Mutating a nanobody against a Leptotrichia DUF2513 protein

The target was a DUF2513 domain-containing protein from Leptotrichia: MRLNPDLIRDILLKAELESYSILGSGDSWFDDDEKNYQKPKELSNYSDKEIEYHVKHLKEIDLLITKADYGKLIDILDLTVKGHNFVSNIKNDENWNKIKEISDNIGSSSVETLIKISDKLISELIDNQFIQHQ

The starting nanobody, numbered sequentially rather than by an antibody scheme, was: QVQLVESGGGLVQAGGSLRLSCAASGFTSNFRSAHWYRQAPGKEREWVAAISKSGDSTHYADSVKGRFTISRDNAKNTVYLQMNSLKPEDTAVYYCNVDELLGGGRIKDYWGQGTQVTVSS

This is the structural model for those sequences.
């Protein structure tokens, strides 16, 4: 499945604010939990399959802390330190649009590439602040 | 509000048995399945067993399957872990865990303080 940068951002922004659950493709061990599941409003425009794919990828690259559940529900508990650092760089919509534009121009949409671009963009913005205040 | 208190840990010889209890107070109708986790010194916390809200569905990690039995008494708001045929590698702090659904996909995660289980050879 192709990575969607905007879904990546939406998952991470919500995890900064609060813990939440998503519906995964695992075995249906606890039908009552799944019947009472409510998809987060922030993720309502994405399919459950797409959300799960991105959450698992973000966990694998150490941006999310999840509870490994046996059943369909996957609990997103918090961001890692790496996750917090990345989120701080992408909160601003103008910066996020620049990060996506640079990623598209490079022809790479990997999360590692997005992180590298975000770090470099913030570094440039910091340098510009010192120039502007001279 | 929600409190989880584990008890029943201790020192036991290999091959022995212990029964852990997790007494819960402040439960609401939004609670999901209950879990036991364990953490040995220098290791990450690992999942051990789970039981559904009704008690009808149980699941176990491969390392404990056939030796451990999770159960619950909803009248007492208590979850149990019967541990038989204990091995030195079962030595760990055992934690009870539940979460609460807050609506809109939000959750609140609750952990007990843990109870020490030590299995000597």
């Amino acid at each position: 499945m192709r990575l969607n940068p905007d879904l990546i951002r939406d998952i991470l922004l919500k995890a900064e604010l609060e813990s939440y659950s998503i519906l995964g493709s695992g075995d249906s061990w606890f039908d009552d939990d799944e019947k009472n599941y409510q998809k987060p409003k922030e993720l309502s425009n994405y399919s459950d399959k797409e959300i799960e794919y991105h959450v698992k990828h973000l966990k694998e690259i150490d941006l999310l802390i999840t509870k490994a559940d046996y059943g369909k529900l996957i609990d997103i508990l918090d961001l890692t330190v790496k996750g917090h650092n990345f989120v701080s760089n992408i909160k601003n919509d103008e910066n996020w649009n620049k990060i996506k534009e640079i990623s598209d121009n490079i022809g790479s949409s990997s999360v590692e590439t997005l992180i590298k671009i975000s770090d470099k963009l913030i570094s440039e913005l910091i340098d510009n602040q010192f120039i502007q205040h001279q | 509000q929600v409190q989880l208190v584990e008890s029943g840990g201790g020192l036991v010889q290999a091959g022995g048995s212990l029964r852990l209890s997790c007494a819960a107070s402040g439960f609401t109708s939004n609670f999901r399945s209950a879990h036991w986790y364990r953490q040995a010194p220098g290791k990450e916390r690992e999942w051990v067993a789970a039981i559904s809200k009704s008690g009808d569905s149980t699941h176990y990690a491969d390392s404990v399957k056939g030796r451990f039995t999770i159960s619950r008494d909803n009248a007492k708001n208590t979850v149990y872990l019967q541990m038989n045929s204990l091995k030195p590698e079962d030595t760990a702090v055992y934690y009870c865990n539940v979460d609460e659904l807050l609506g809109g996909g939000r959750i609140k995660d609750y952990w007990g303080q843990g109870t020490q289980v030590t299995v000597s050879s």

All structures and binding changes were predicted by computation, and none was confirmed by measurement.

The first design carried I51L, L101I, G104P and G105S. With the starting nanobody as the template, these mutations lowered predicted affinity. In the binder's CDR3, G104 had made a backbone hydrogen bond to target Q38, and G105 had paired with the backbone of target S21 and Q38, while I51 and L101 only grazed the target. The mutant could not be placed reliably, but proline and serine may have disfavored a loop shape that the glycines allowed.

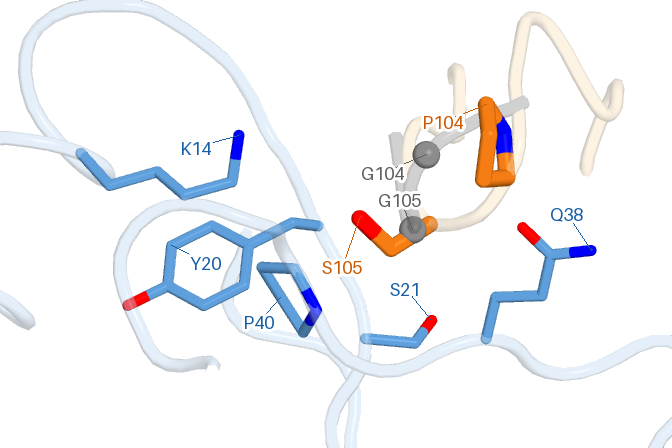
G105S and G104P near target Y20, S21 and Q38, with old side chains gray, new ones orange and target residues blue. In every panel, a dashed line is a polar contact in that particular model; some don't hold up in repeat predictions, and the text doesn't count them.

Once R32K, S33R, G105V and I107L were in the starting sequence, predicted affinity was lower. In the template's CDR1, R32 had formed a salt bridge with target D75 and a hydrogen bond with target S21, and S33 had rested against target F30. Binder I107 had paired with the backbone of target S19. No dependable complex emerged, although a branched valine could plausibly have disturbed the neighboring backbone pairing at binder position 105.

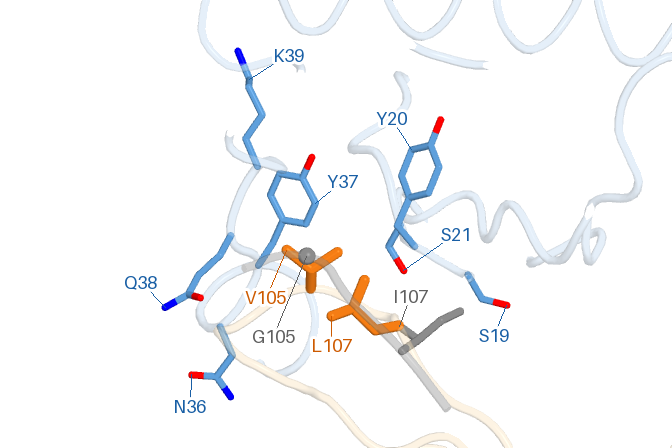
I107L and G105V laid onto the template's pose, near target S19, Y20, S21 and Q38.

When H35T, S57M, H59L and G105W were made, the modelled interaction was undermined. In CDR2, binder S57 had hydrogen-bonded to the backbone of target W29, and H59 had lain against target W29 and F30. Methionine lacks serine's hydroxyl, and tryptophan needs far more room than glycine. Either could have mattered, but the new binding geometry was too uncertain to tell.

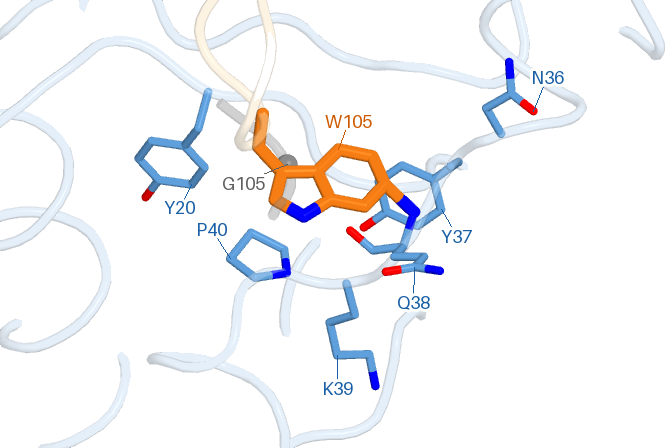
G105W with target Y20 and the stretch from N36 to P40.

The next design combined R32V, H59I, D99Y and G105Y, and computed binding moved downward from the template. Binder R32 and D99 had formed salt bridges with target D75 and K67, respectively, which neutral replacements cannot do. With no trustworthy structure, the cost of removing those charges could not be separated from that of again replacing G105.

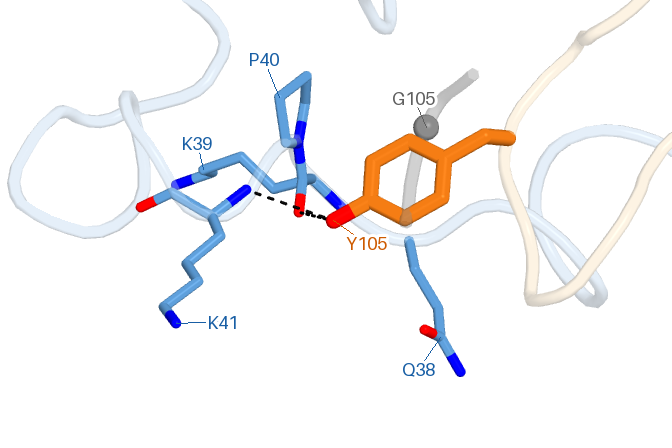
G105Y with target Q38, K39, P40 and K41.

The binder with A50S, I51V, S57T and N97D was expected to bind less tightly than the template. Binder A50 had touched the ring of target F30, S57 had bonded to the backbone of target W29, and N97 had hydrogen-bonded to target K67. These were modest substitutions, and aspartate might even have suited a nearby lysine. The old contacts did not explain the loss, and new ones could not be assigned.

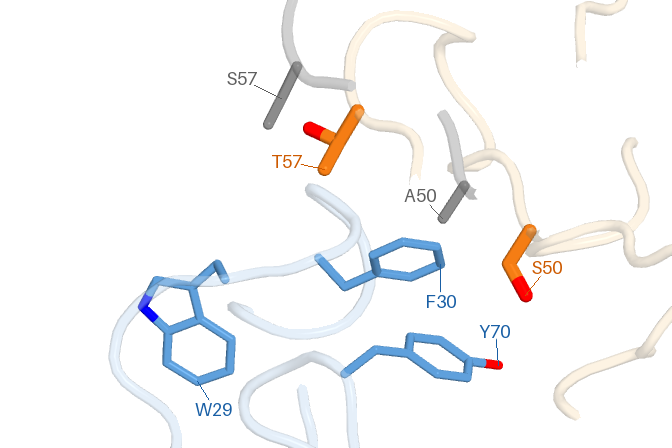
S57T and A50S with target W29, F30 and Y70.

Compared with the template, the design bearing R32G, S33N, G104F and G105A was predicted to be worse. It removed the arginine that had reached target S21, D33 and D75, and added side chains to both binder glycines that had bonded to target Q38. Its position on the target remained unresolved, so the damage could have arisen in either loop.

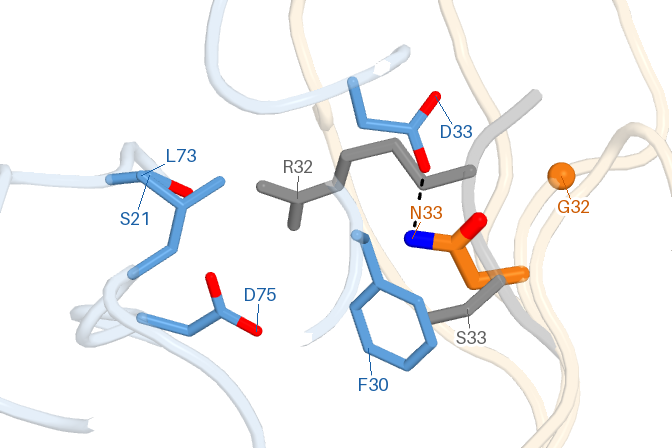
S33N and R32G with target S21, F30, D33 and D75.

Against the same baseline, R32M, I51T, D99S and G105F reduced predicted affinity. Methionine kept much of arginine's length but not its attraction to target D75, and serine gave up the charge that had paired with target K67. Phenylalanine may also have crowded the backbone pairing with target S21 and Q38, though no reliable complex was available to show it.

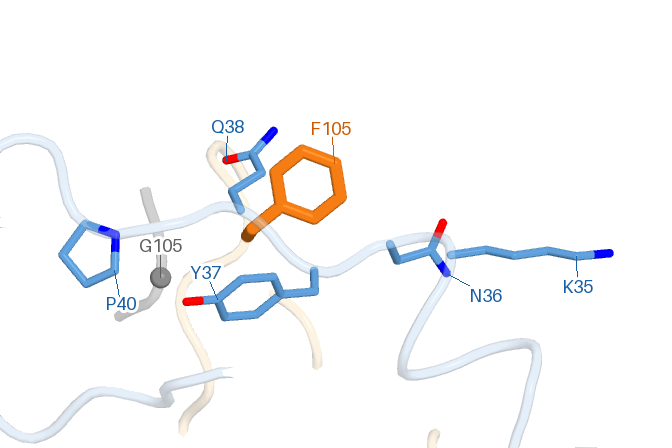
G105F laid onto the template's pose, near target N36, Y37, Q38 and P40.

With R32F, N97K, G103D and G105S in the sequence, affinity was expected to be lower. Binder R32 and G105 were again replaced, and N97K put a positive charge where asparagine had bonded to the positive target K67. Repulsion was a reasonable inference, but the binding arrangement was uncertain. The starting nanobody remained the template.

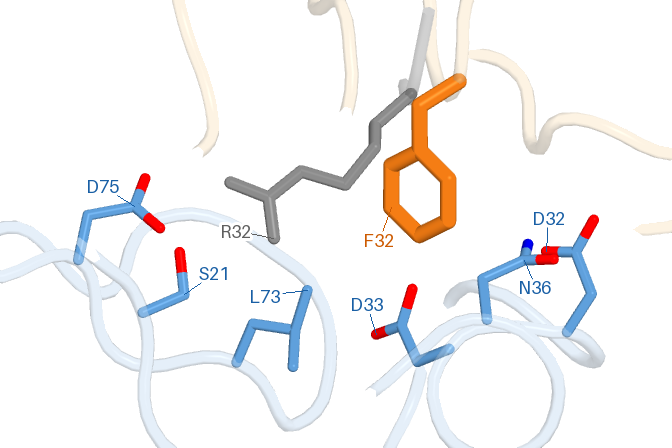
R32F with target S21, D33, L73 and D75.

Once A34G, K53R, G104Y and I107L were made, the predicted interaction was greatly strengthened. Binder K53 had made no steady contact, whereas R53 formed a salt bridge with target D33 and a backbone hydrogen bond with target D31. Y104 exchanged glycine's backbone bond for packing against target Q38 and K41, whose long side chains offer a surface for an aromatic ring. L107 kept isoleucine's contacts with target S19, Y20 and D75, and binder position 34 still had no steady partner.

Elsewhere, binder R32 gained a salt bridge to target E34 while releasing target S21 and D33, and binder S33 lost its bond to target D33. Binder H59 and L101 gained packing against target Y70 and L73, respectively. R53 and Y104 seemed the likeliest contributors, but neither was tested alone. All four mutations passed into the new template.

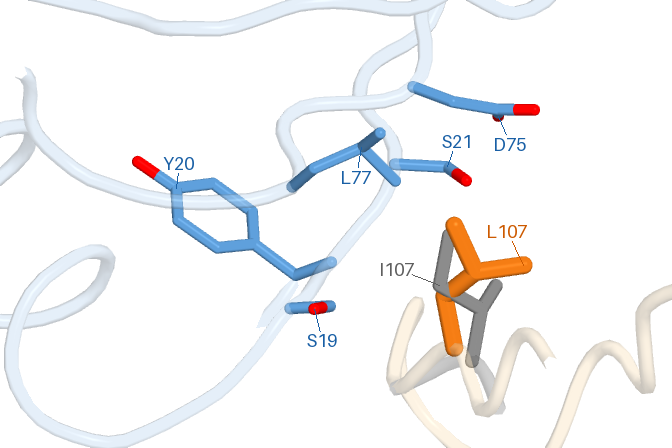
I107L with target S19, Y20, S21, D75 and L77.

After I51L, S52W, S54K and R106M, computed binding moved sharply downward from this template. Binder S52 had sat against target F30, S54 had brushed target D31, and R106 had lain along target E18. The mutant found no convincing placement. Tryptophan may have been too large beside F30, and methionine removed a positive charge next to the acidic E18.

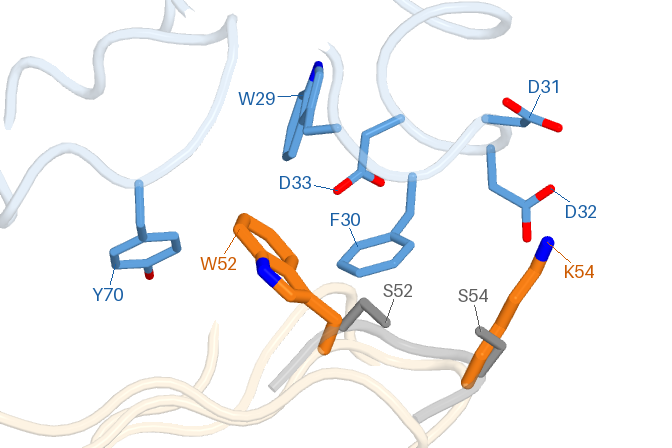
S52W and S54K with target W29, F30, D31, D33 and Y70.

The design with R53D, Y104S, R106G and L107S was expected to bind far less tightly than the template. Aspartate reversed the charge that had paired with target D33. The serines removed most of the surface that binder Y104 had presented to target Q38 and K41, and L107 to target S19, Y20 and D75. Repulsion and lost packing probably combined, although the complex could not be modelled with confidence.

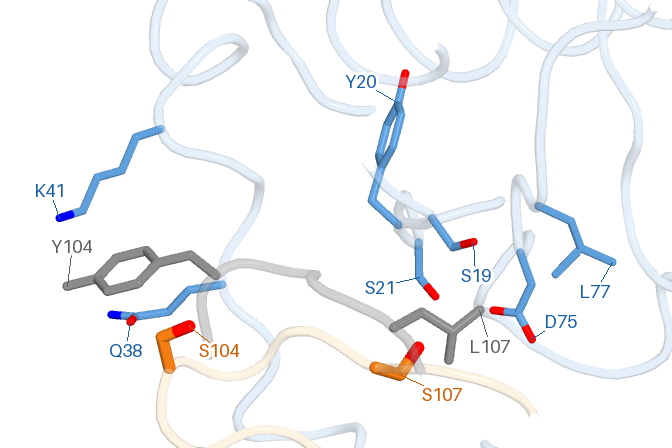
L107S and Y104S laid onto the template's pose, near target S19, Y20, Q38 and K41.

Set against the template, A50L, D99S, L101I and Y104R gave worse predicted binding. Binder L50 and I101 kept the contacts with target Y70 and L73, respectively. S99 lost the salt bridge to target K67, although binder D109 formed one instead. R104 still lay against target Q38 and bonded to the backbone of target K39, but no longer met target K41, perhaps because both were positive. Binder H59 also lost contact with target F30. The replacement contacts apparently did not repay these losses.

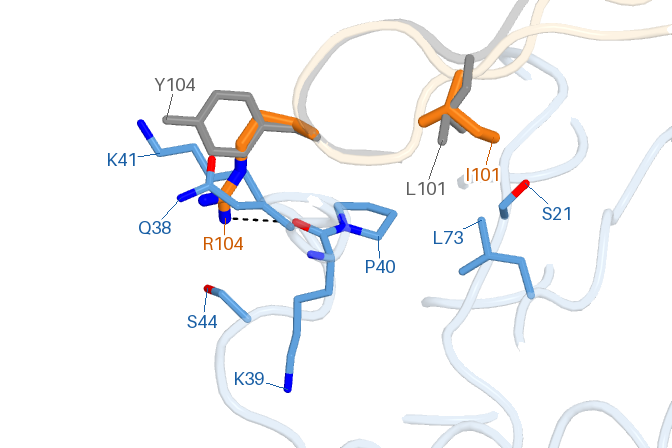
Y104R and L101I with target Q38, K39, K41 and L73.

With the template as the baseline, R53K, E100L, Y104G and L107F greatly lowered predicted affinity. This design restored the starting residues at binder positions 53 and 104, consistent with arginine and tyrosine having helped at target D33 and K41. However, it also put a larger ring where L107 had fitted against target S19, Y20 and D75. Lacking a credible structure, it could not distinguish these explanations.

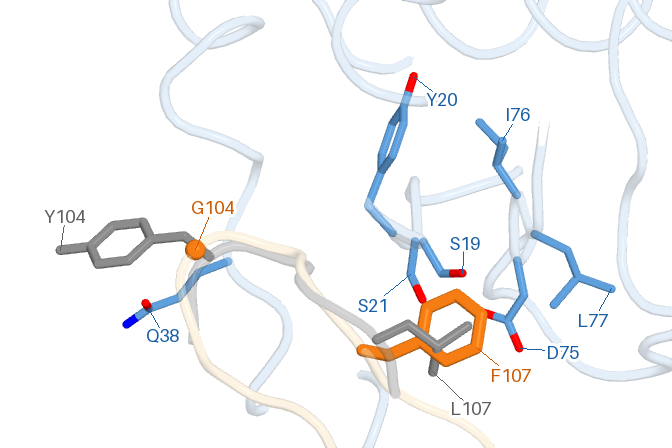
L107F and Y104G with target S19, Y20, Q38 and D75.

Once S33R, I51V, D56S and E100D were in the sequence, predicted affinity was higher. Binder S33 had merely rested against target F30. R33 kept that contact, added packing and a hydrogen bond with target Y70, and formed salt bridges with target E34 and D75. Its long, positively charged side chain appeared well matched to this mixed aromatic and acidic patch.

Binder V51 and S56 only skimmed the target, and D100 had no steady contact. Binder S52 and S54 gained hydrogen bonds to target D31, while H59 and L101 lost their packing against target F30 and L73. S33R offered the clearest explanation, though it was not isolated. It had also appeared in the weaker design containing G105V, suggesting that companions can mask a useful mutation. All four mutations were carried forward as the template.

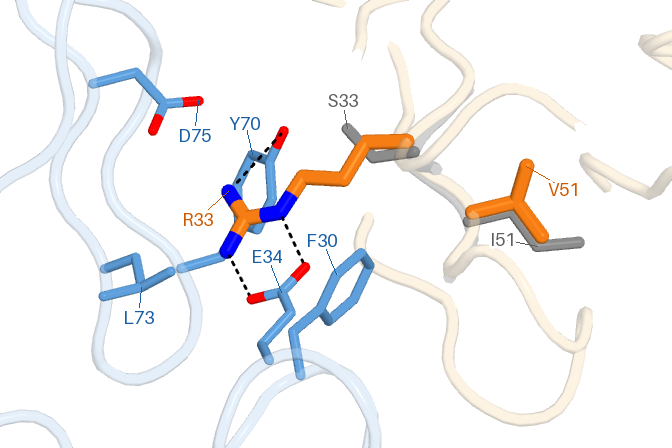
S33R and I51V with target F30, E34, Y70 and D75.

When R32D, H35M, R53S and D109L were made, the predicted interaction stayed about as strong as in the template. Binder D32 lost the salt bridges to target E34 and D75 and sat near the like charge of target D33. Binder R33 lost its contacts with target E34 and Y70, and S53 replaced the salt bridge to target D33 with hydrogen bonds.

Meanwhile, binder M35 gave up a hydrogen bond to target Y70 but added contact with target F30, and L109 settled against target K67 and L77. Framework residues Y37 and W47 gained packing against target K67 and W29. Added packing may thus have offset the lost charge pairing. The template was retained.

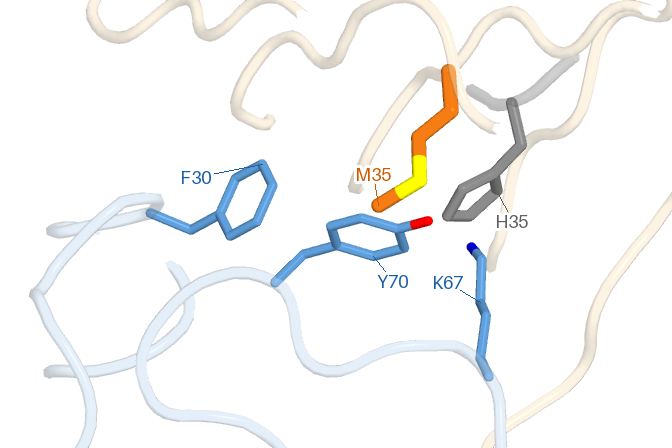
H35M with target F30, K67 and Y70.

After H35V, S54D, S56T and G105S, computed binding fell far below that of the template. Binder H35 had hydrogen-bonded to target Y70, which valine's side chain cannot do. S54 had bonded to target D31, where another aspartate would probably be repelled, and G105 had paired with the target backbone. Any of these could have contributed, and no reliable complex was obtained.

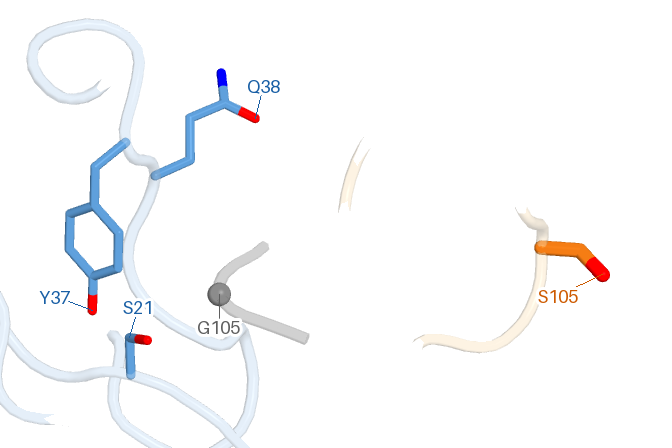
G105S laid onto the template's pose, near target S21, Y37 and Q38.

The best design therefore carried S33R, A34G, I51V, K53R, D56S, E100D, G104Y and I107L. It was predicted to bind far better than the starting nanobody, with moderate confidence in its modelled interface.

Its sequence was: QVQLVESGGGLVQAGGSLRLSCAASGFTSNFRRGHWYRQAPGKEREWVAAVSRSGSSTHYADSVKGRFTISRDNAKNTVYLQMNSLKPEDTAVYYCNVDDLLGYGRLKDYWGQGTQVTVSS

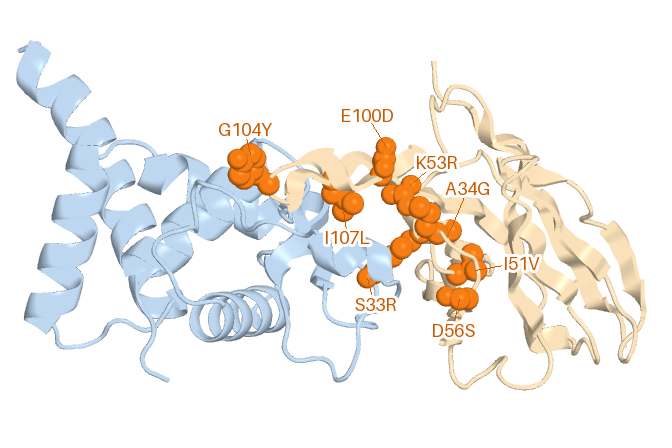
The final complex, with the target pale blue, the binder pale orange and side chains that differ from the start as orange spheres.

Because mutations always came in groups, the preferences at single positions remained inferences. The predictions favored arginines at binder positions 32, 33 and 53, facing the acidic target residues D33, E34 and D75, although R32 and R53 were replaceable in a design that gained packing elsewhere. Small hydrogen-bonding serines at 52 and 54 suited target D31. Binder H35, W47, A50 and H59 surrounded target Y70, while N97 and D99 supplied polar and acidic partners for target K67.

Further along CDR3, the predictions favored tyrosine at 104 against target Q38 and K41, glycine at 105 for backbone pairing, arginine at 106 beside target E18, and leucine or isoleucine at 107 against target S19 and Y20. They disfavored designs with bulk at 52, a charge at 54, an acid at 53 or no acid at 99. Most consistently, every design that replaced G105 was predicted to bind more weakly.